The binder in this run, a nanobody, covers a patch of helices and loops on a TonB C-terminal domain-containing protein from unclassified Acidobacteriota. That surface mixes hydrophobic, polar and charged side chains.

Target sequence: MGGVVGGLPQAPPPPARVVRIGGQLVAPRKVRDVQPVYPDLAVQSRVSAVVILEARVDTRGHVKTVTVLKGHPLFDDAALAAVKQWRYQPLLLNGEPTEFILTVTVLFNLQNR

Starting nanobody: QVQLVESGGGLVQAGGSLRLSCAASGITFSLYQLGWYRQAPGKERELVAGIPNSRGGTYYADSVKGRFTISRDNAKNTVYLQMNSLKPEDTAVYYCAAHERRPGGRSYWGQGTQVTVSS

This is the structural model for those sequences.
Amino acid sequence: MGGVVGGLPQAPPPPARVVRIGGQLVAPRKVRDVQPVYPDLAVQSRVSAVVILEARVDTRGHVKTVTVLKGHPLFDDAALAAVKQWRYQPLLLNGEPTEFILTVTVLFNLQNR
Amino acid sequence: QVQLVESGGGLVQAGGSLRLSCAASGITFSLYQLGWYRQAPGKERELVAGIPNSRGGTYYADSVKGRFTISRDNAKNTVYLQMNSLKPEDTAVYYCAAHERRPGGRSYWGQGTQVTVSS
């Protein structure tokens, strides 16, 4: 084992930090907001709904993974497709870009079609 | 050329059952959102049951939950609607439809099959 200066092992990179948005921690601003496409089955049936999803956003502000928390069979694929394209400003904690997890809500309303 | 053909409609007494079939040519149903719609005279067409995504989930209108079952047989390129405990208010022309999953995508419709439920 090298115990002299210049022989010390290179420190491993710090582990990625992931924080959950909530309480006093506010999500960064969304800078790219892709609107979901209203599914034809839902238009034809005049169905509206809200889909609740969990998004994991990387240190560059890109949505990395998305899962449906409370869904609707007609809308889940459209909500997932839209949210996967969203982009946020990076979250800085103590000046360090940090991954974050947040709950997002996608509204499907025929008047806003 | 795309063709959707419904069959299995007819006259049935209340409480009875029917099974509708919709066979497709020119498209592969597994790549589409699938729906059974109905339209009674003087009413707007409504979605009765659907297979909205590739993961096999199903949707039912509240008026038919527990009585109707949508299913598909990919080997036969066919979608079915099993209709049990039929009521006179189920009387309508029933249409099969297939919808592309992309924005501005095409939809294909069958010509319809009449279902009449007598009291």
């Amino acid at each position: 084992m090298g115990g002299v200066v210049g022989g010390l092992p290179q420190a491993p990179p710090p582990p990625a930090r992931v924080v959950r948005i909530g309480g006093q921690l506010v999500a960064p601003r969304k800078v790219r907001d892709v609107q979901p496409v209203y599914p034809d089955l839902a238009v034809q049936s005049r169905v509206s709904a809200v889909v609740i999803l969990e998004a994991r956003v990387d240190t560059r502000g890109h949505v990395k993974t998305v899962t449906v928390l409370k869904g609707h069979p007609l809308f889940d694929d459209a909500a997932l497709a839209a949210v996967k394209q969203w982009r946020y400003q990076p979250l800085l904690l103590n000046g360090e870009p940090t991954e974050f997890i947040l709950t997002v809500t996608v509204l499907f309303n025929l008047q806003n079609r | 050329q795309v063709q959707l053909v419904e069959s299995g409609g007819g006259l049935v007494q209340a409480g009875g059952s029917l099974r509708l079939s919709c066979a497709a040519s020119g498209i592969t149903f597994s790549l589409y959102q699938l729906g059974w719609y109905r339209q009674a005279p003087g009413k707007e067409r409504e979605l009765v049951a659907g297979i909205p995504n590739s993961r096999g989930g199903t949707y039912y209108a509240d008026s038919v939950k527990g009585r109707f079952t949508i299913s598909r047989d990919n080997a036969k390129n066919t979608v079915y609607l099993q209709m049990n405990s039929l009521k006179p208010e189920d009387t309508a022309v029933y249409y099969c439809a297939a919808h592309e999953r992309r924005p501005g995508g095409r939809s294909y419709w069958g010509q319809g099959t009449q279902v009449t439920v007598s009291s």

Every structure and binding outcome here comes from computation, and none from experiment. Numbering runs sequentially along each chain, not by an antibody scheme. Replacements are always in the binder, and each variant is compared with the parent, the best design so far. The starting design has no reliable modelled pose.

## Variant 1

What does Y to W at position 59, in CDR2, do?

Prediction: Binding is essentially unchanged. The larger ring rests against target L74, but this hydrophobic contact brings no clear advantage, and the parent stays.

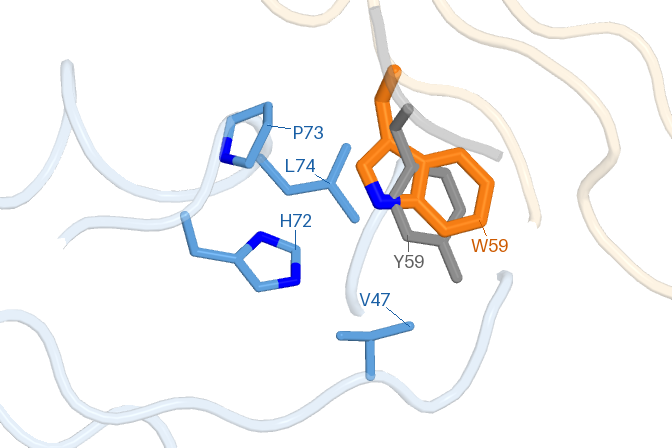
Y to W at position 59 near target V47, H72, P73 and L74, with the old side chain gray, the new one orange and the target blue. Throughout, dashed lines are the polar contacts of just the one model drawn; the text counts only contacts that most of the models share.

## Variant 2

How does G to M at position 35 (CDR1) fare with P to K at position 52 (CDR2)?

Prediction: The variant ranks lower. Both replacements add long side chains, but neither design has a dependable pose to explain the drop.

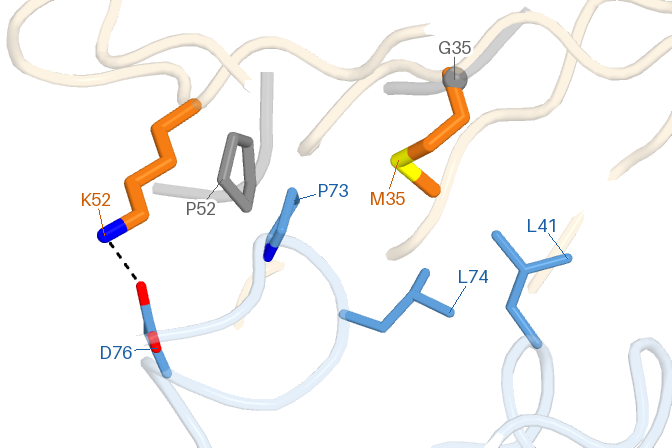
G to M at position 35 and P to K at position 52 with target L41, P73, L74 and D76, the old binder laid onto the new pose.

## Variant 3

Does L to V at position 34, in CDR1, matter?

Prediction: Affinity stays about level. Shortening this hydrophobic side chain leaves the binder's placement uncertain.

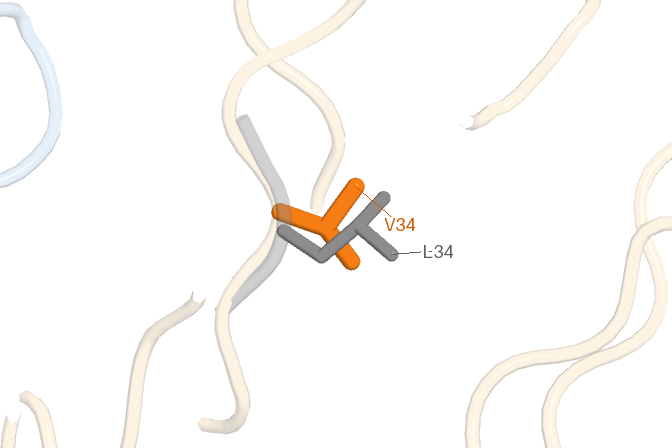
L to V at position 34, with no target residue close enough to draw.

## Variant 4

What follows from N to M at position 53, in CDR2?

Prediction: Binding is about the same. Trading a polar amide for a flexible hydrophobic chain yields no trustworthy pose.

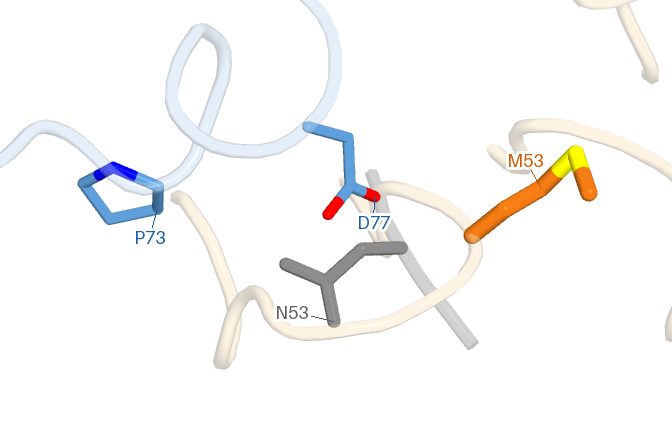
N to M at position 53 near target P73 and D77.

## Variant 5

What about L to I at position 34 with R to K at position 55, in CDR2?

Prediction: The rank hardly moves. Both replacements conserve their chemistry, and the pose remains unresolved.

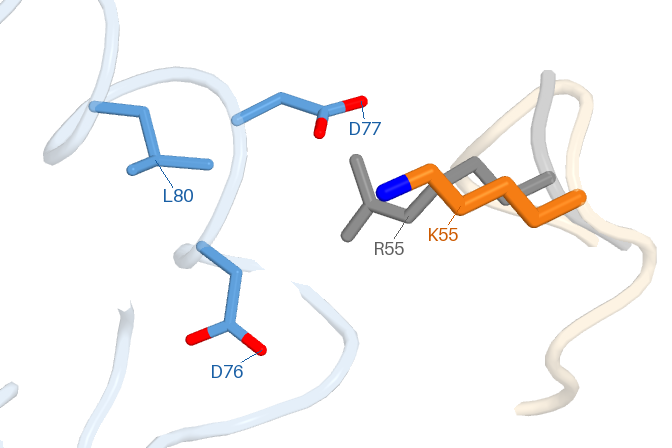
R to K at position 55 near target D76, D77 and L80.

## Variant 6

What comes of P to W at position 52 with P to L at position 103, in CDR3?

Prediction: Affinity decreases. Removing prolines may loosen the loops, but no credible pose is available to show the cause.

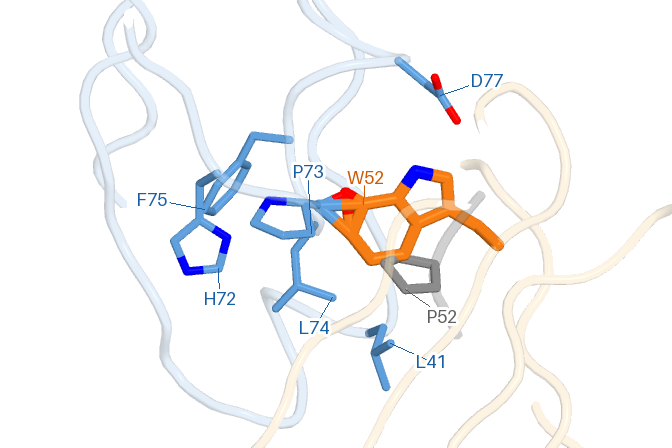
P to W at position 52 near target L41, H72, P73, L74 and D77.

## Variant 7

How does Q to N at position 33, in CDR1, compare?

Prediction: Binding is improved, and this variant becomes the parent. A pose now emerges, with the shorter amide just grazing target L41. So faint a contact does not explain the gain by itself.

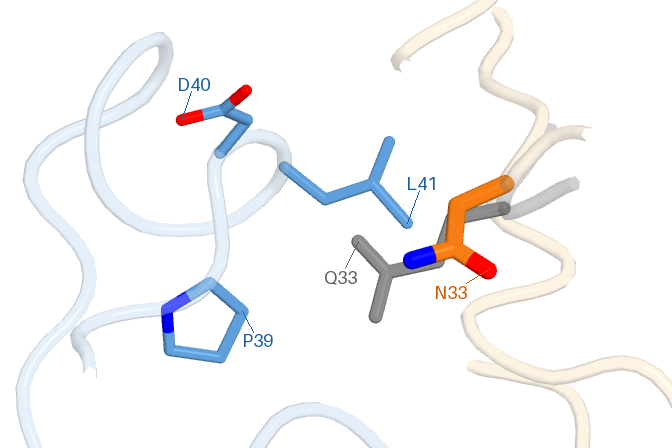
Q to N at position 33 near target P39, D40 and L41.

## Variant 8

What is the effect of H to F at position 99, in CDR3?

Prediction: Affinity increases, so F99 is carried forward with N33. Both rings lie against target D40 and L41, but the nonpolar phenyl probably suits the leucine better. Binder P52 also gains packing on L41, while framework Y37 trades packing on target L41 and Q44 for a hydrogen bond to the L41 backbone.

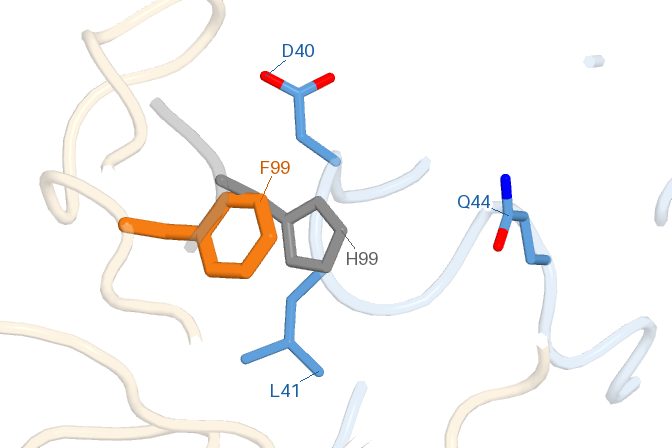
H to F at position 99 near target D40, L41 and Q44.

## Variant 9

How do P to L at position 52 and T to Y at position 58, both in CDR2, perform?

Prediction: The pair ranks lower. Like the proline, binder L52 contacts target L41, P73 and L74, and position 58 still only brushes P73. However, binder N53 loses its hydrogen bond to the P73 backbone, and binder R55 its salt bridge to target D77. A new hydrogen bond from binder S54 to D77 apparently cannot compensate.

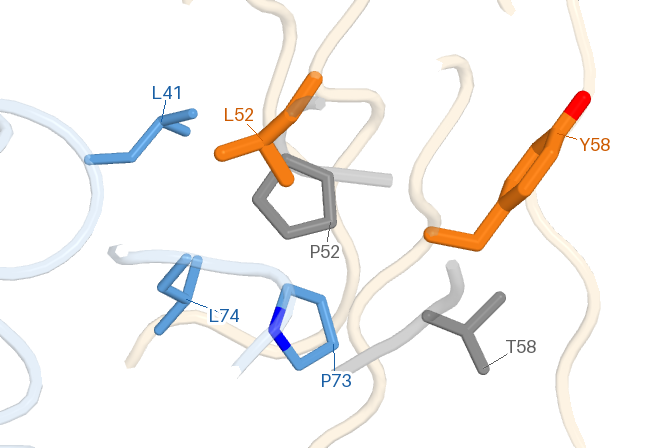
P to L at position 52 and T to Y at position 58 near target L41, P73 and L74.

## Variant 10

What happens with P to Y at position 52 and G to H at position 105, in CDR3?

Prediction: Binding is sharply reduced, and no reliable pose survives. Binder P52 sat against target L41, P73 and L74, whereas G105 only skimmed target D40. Crowding at 52 is plausible, though this pair cannot establish it.

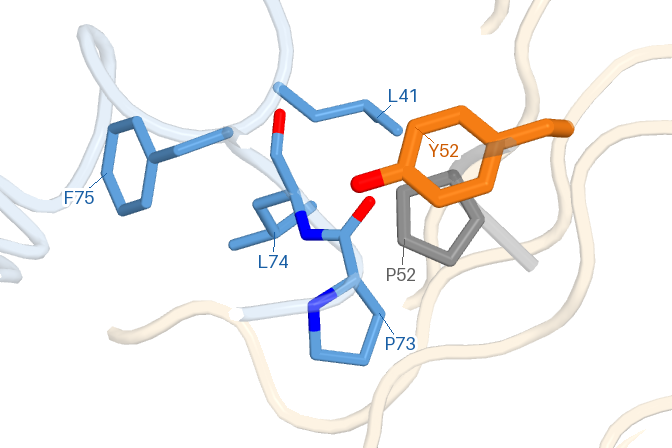
P to Y at position 52 near target L41, P73, L74 and F75.

## Variant 11

Where does R to E at position 55, with Y to L at position 59, rank?

Prediction: It ranks far lower, with no settled pose. Binder R55 formed salt bridges with target D76 and D77, which would likely repel a glutamate. The binder also gives up the ring that covered target H72, P73 and L74, so either replacement could be responsible.

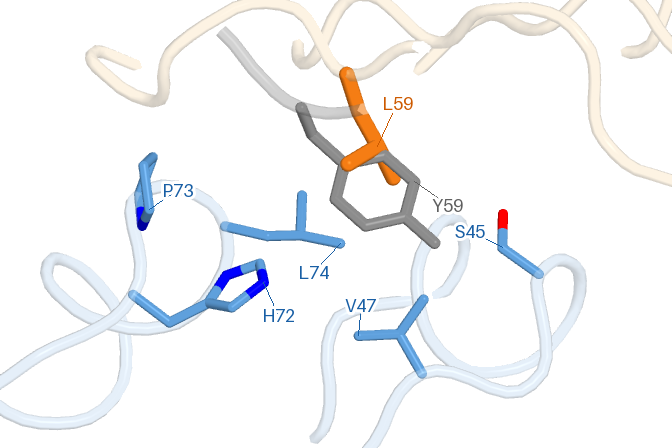
Y to L at position 59 near target S45, V47, H72, P73 and L74.

## Variant 12

What does F to Y at position 99 change?

Prediction: Affinity decreases steeply, and the pose becomes uncertain. The only addition is a hydroxyl, suggesting that the ring's place against target D40 and L41 offers it no room or no hydrogen-bond partner.

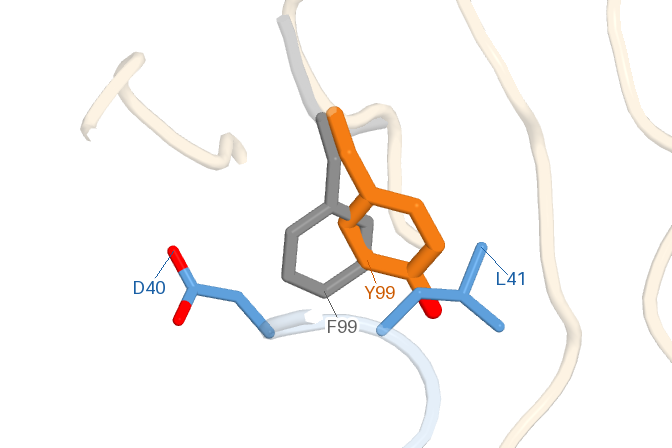
F to Y at position 99 with target D40 and L41, the variant laid onto the parent's pose.

## Variant 13

How does CDR3 respond to G to K at position 104 with G to L at position 105?

Prediction: Binding is greatly reduced, leaving no dependable pose. Both glycines made only glancing contact with target D40, so the cause may be loop shape: glycine permits backbone turns that other residues resist.

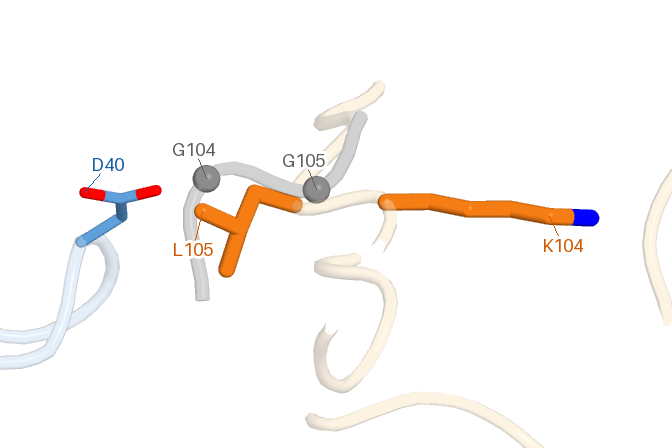
G to K at position 104 and G to L at position 105 with target D40, the variant laid onto the parent's pose.

## Variant 14

What does G to H at position 105 do alone?

Prediction: Binding is roughly unchanged, and the parent stays. The histidine, too, only skims target D40. Binder N33 and Y37 replace P52 in packing on target L41, while the N53 hydrogen bond and the salt bridge from R55 to target D76 disappear. This tolerance points to binder Y52 as the likelier problem in variant 10.

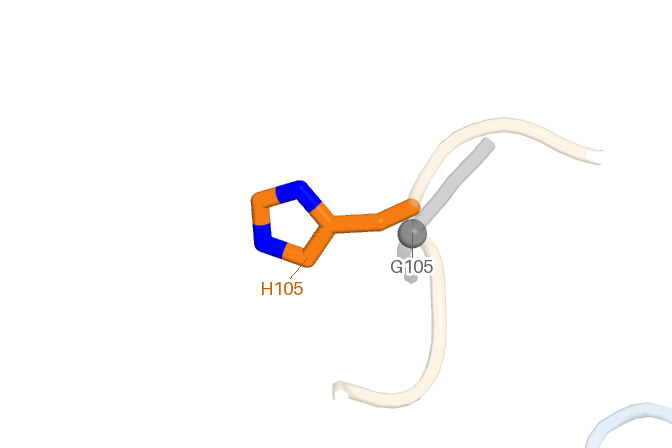
G to H at position 105, the old binder laid onto the new pose, with no target residue close enough to draw.

## Variant 15

And G to N at position 105?

Prediction: The rank is again similar. Contact with target D40 remains marginal, binder Y37 gains packing on target L41, and the same contacts are lost as in variant 14. Position 105 seems to contribute little directly.

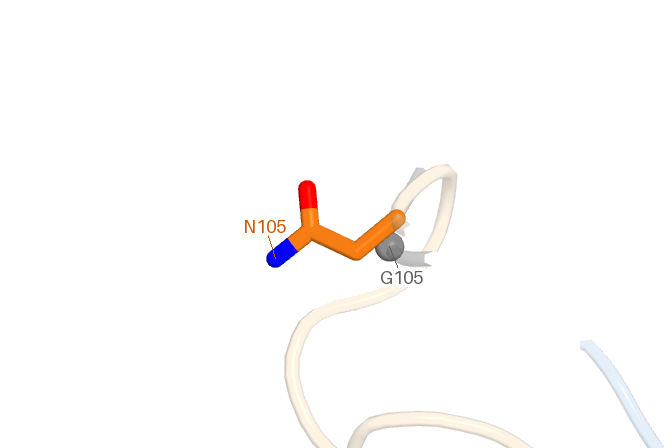
G to N at position 105, the old binder laid onto the new pose, with no target residue close enough to draw.

## Variant 16

What results from P to E at position 52?

Prediction: Affinity decreases. Packing on target L41, P73 and L74 gives way to a negative charge near target D77, which probably repels it. Binder N53 also loses its hydrogen bond, and R55 its salt bridge to target D76.

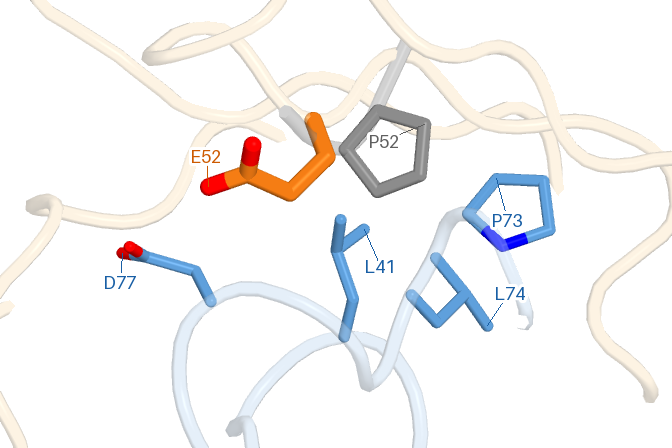
P to E at position 52 near target L41, P73, L74 and D77.

## Variant 17

How does F to K at position 99 fare with G to N at position 104?

Prediction: The variant ranks much lower and cannot be placed reliably. Lysine might complement target D40, but it removes the ring that covered target L41. Losing the glycine could also matter, and the effects cannot be separated.

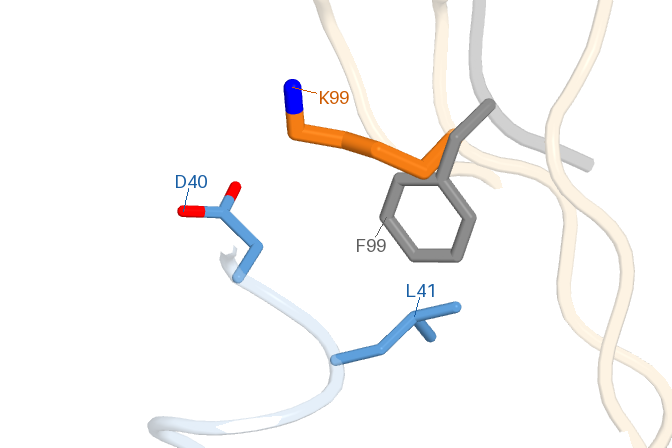
F to K at position 99 near target D40 and L41.

## Variant 18

What follows from G to N at position 35?

Prediction: Binding is strongly reduced, with no convincing pose. Binder G35 lay just within reach of target L41, so a side chain here may take space the leucine needs.

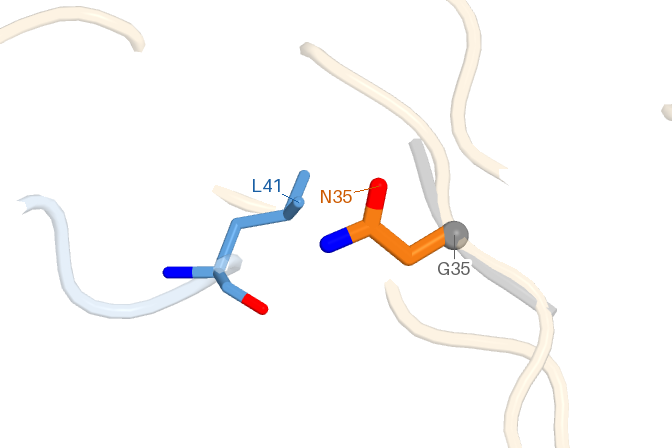
G to N at position 35 with target L41, the variant laid onto the parent's pose.

## Variant 19

What do G to S at position 57 and Y to W at position 59 do together in CDR2?

Prediction: Affinity increases greatly, and both replacements are kept. Binder S57 lightly touches target P73, where glycine had no steady contact. The larger ring at 59 keeps target L74 and exchanges H72 and P73 for S45 and V47. Framework Y37 and R45 gain packing on target Q44, and binder L47 forms a backbone-to-backbone hydrogen bond with it. The binder may be seated more closely, but neither replacement earns sole credit: W59 alone made little difference to the starting design.

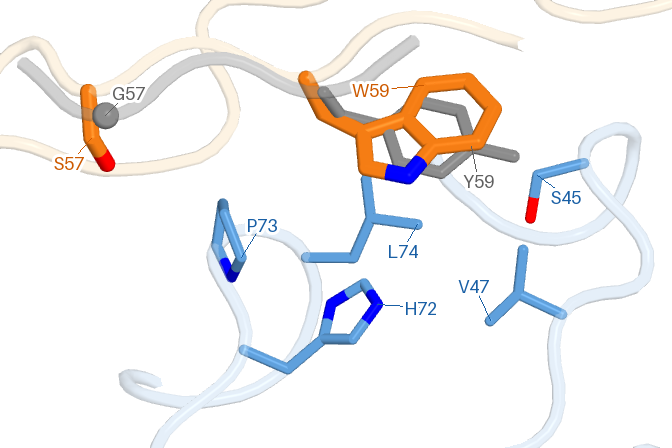
G to S at position 57 and Y to W at position 59 near target S45, V47, H72, P73 and L74.

## What this target wants

Variant 19 is the best design overall, carrying N33, S57, W59 and F99. It ranks far above the start in predicted binding, with a moderately confident interface.

Final sequence: QVQLVESGGGLVQAGGSLRLSCAASGITFSLYNLGWYRQAPGKERELVAGIPNSRGSTWYADSVKGRFTISRDNAKNTVYLQMNSLKPEDTAVYYCAAFERRPGGRSYWGQGTQVTVSS

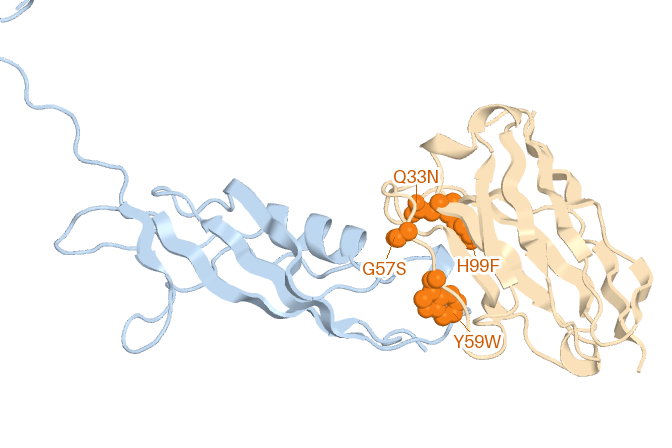
The final complex, with the target pale blue, the binder pale orange and side chains that differ from the start as orange spheres.

The predictions favor close, mostly nonpolar packing around target L41 and L74. On the binder, that means phenylalanine at 99, compact proline at 52 and a large aromatic at 59, best as W59 alongside S57. Nearby, they favor the shorter amide at 33 and glycine at 35.

Polar contacts border this core in the model. Binder R55 pairs with target D77, and N53 bonds to the target P73 backbone. Framework Y37, R45 and L47 engage target Q44, while binder E44 pairs with target R46.

The predictions argue against tyrosine at 99, asparagine at 35 and glutamate at 52. Bulk at 52, a negative charge at 55, lysine at 99 and replacing G104 also look unfavorable, though these were tested only in pairs. Position 105 accepts histidine or asparagine without predicted benefit.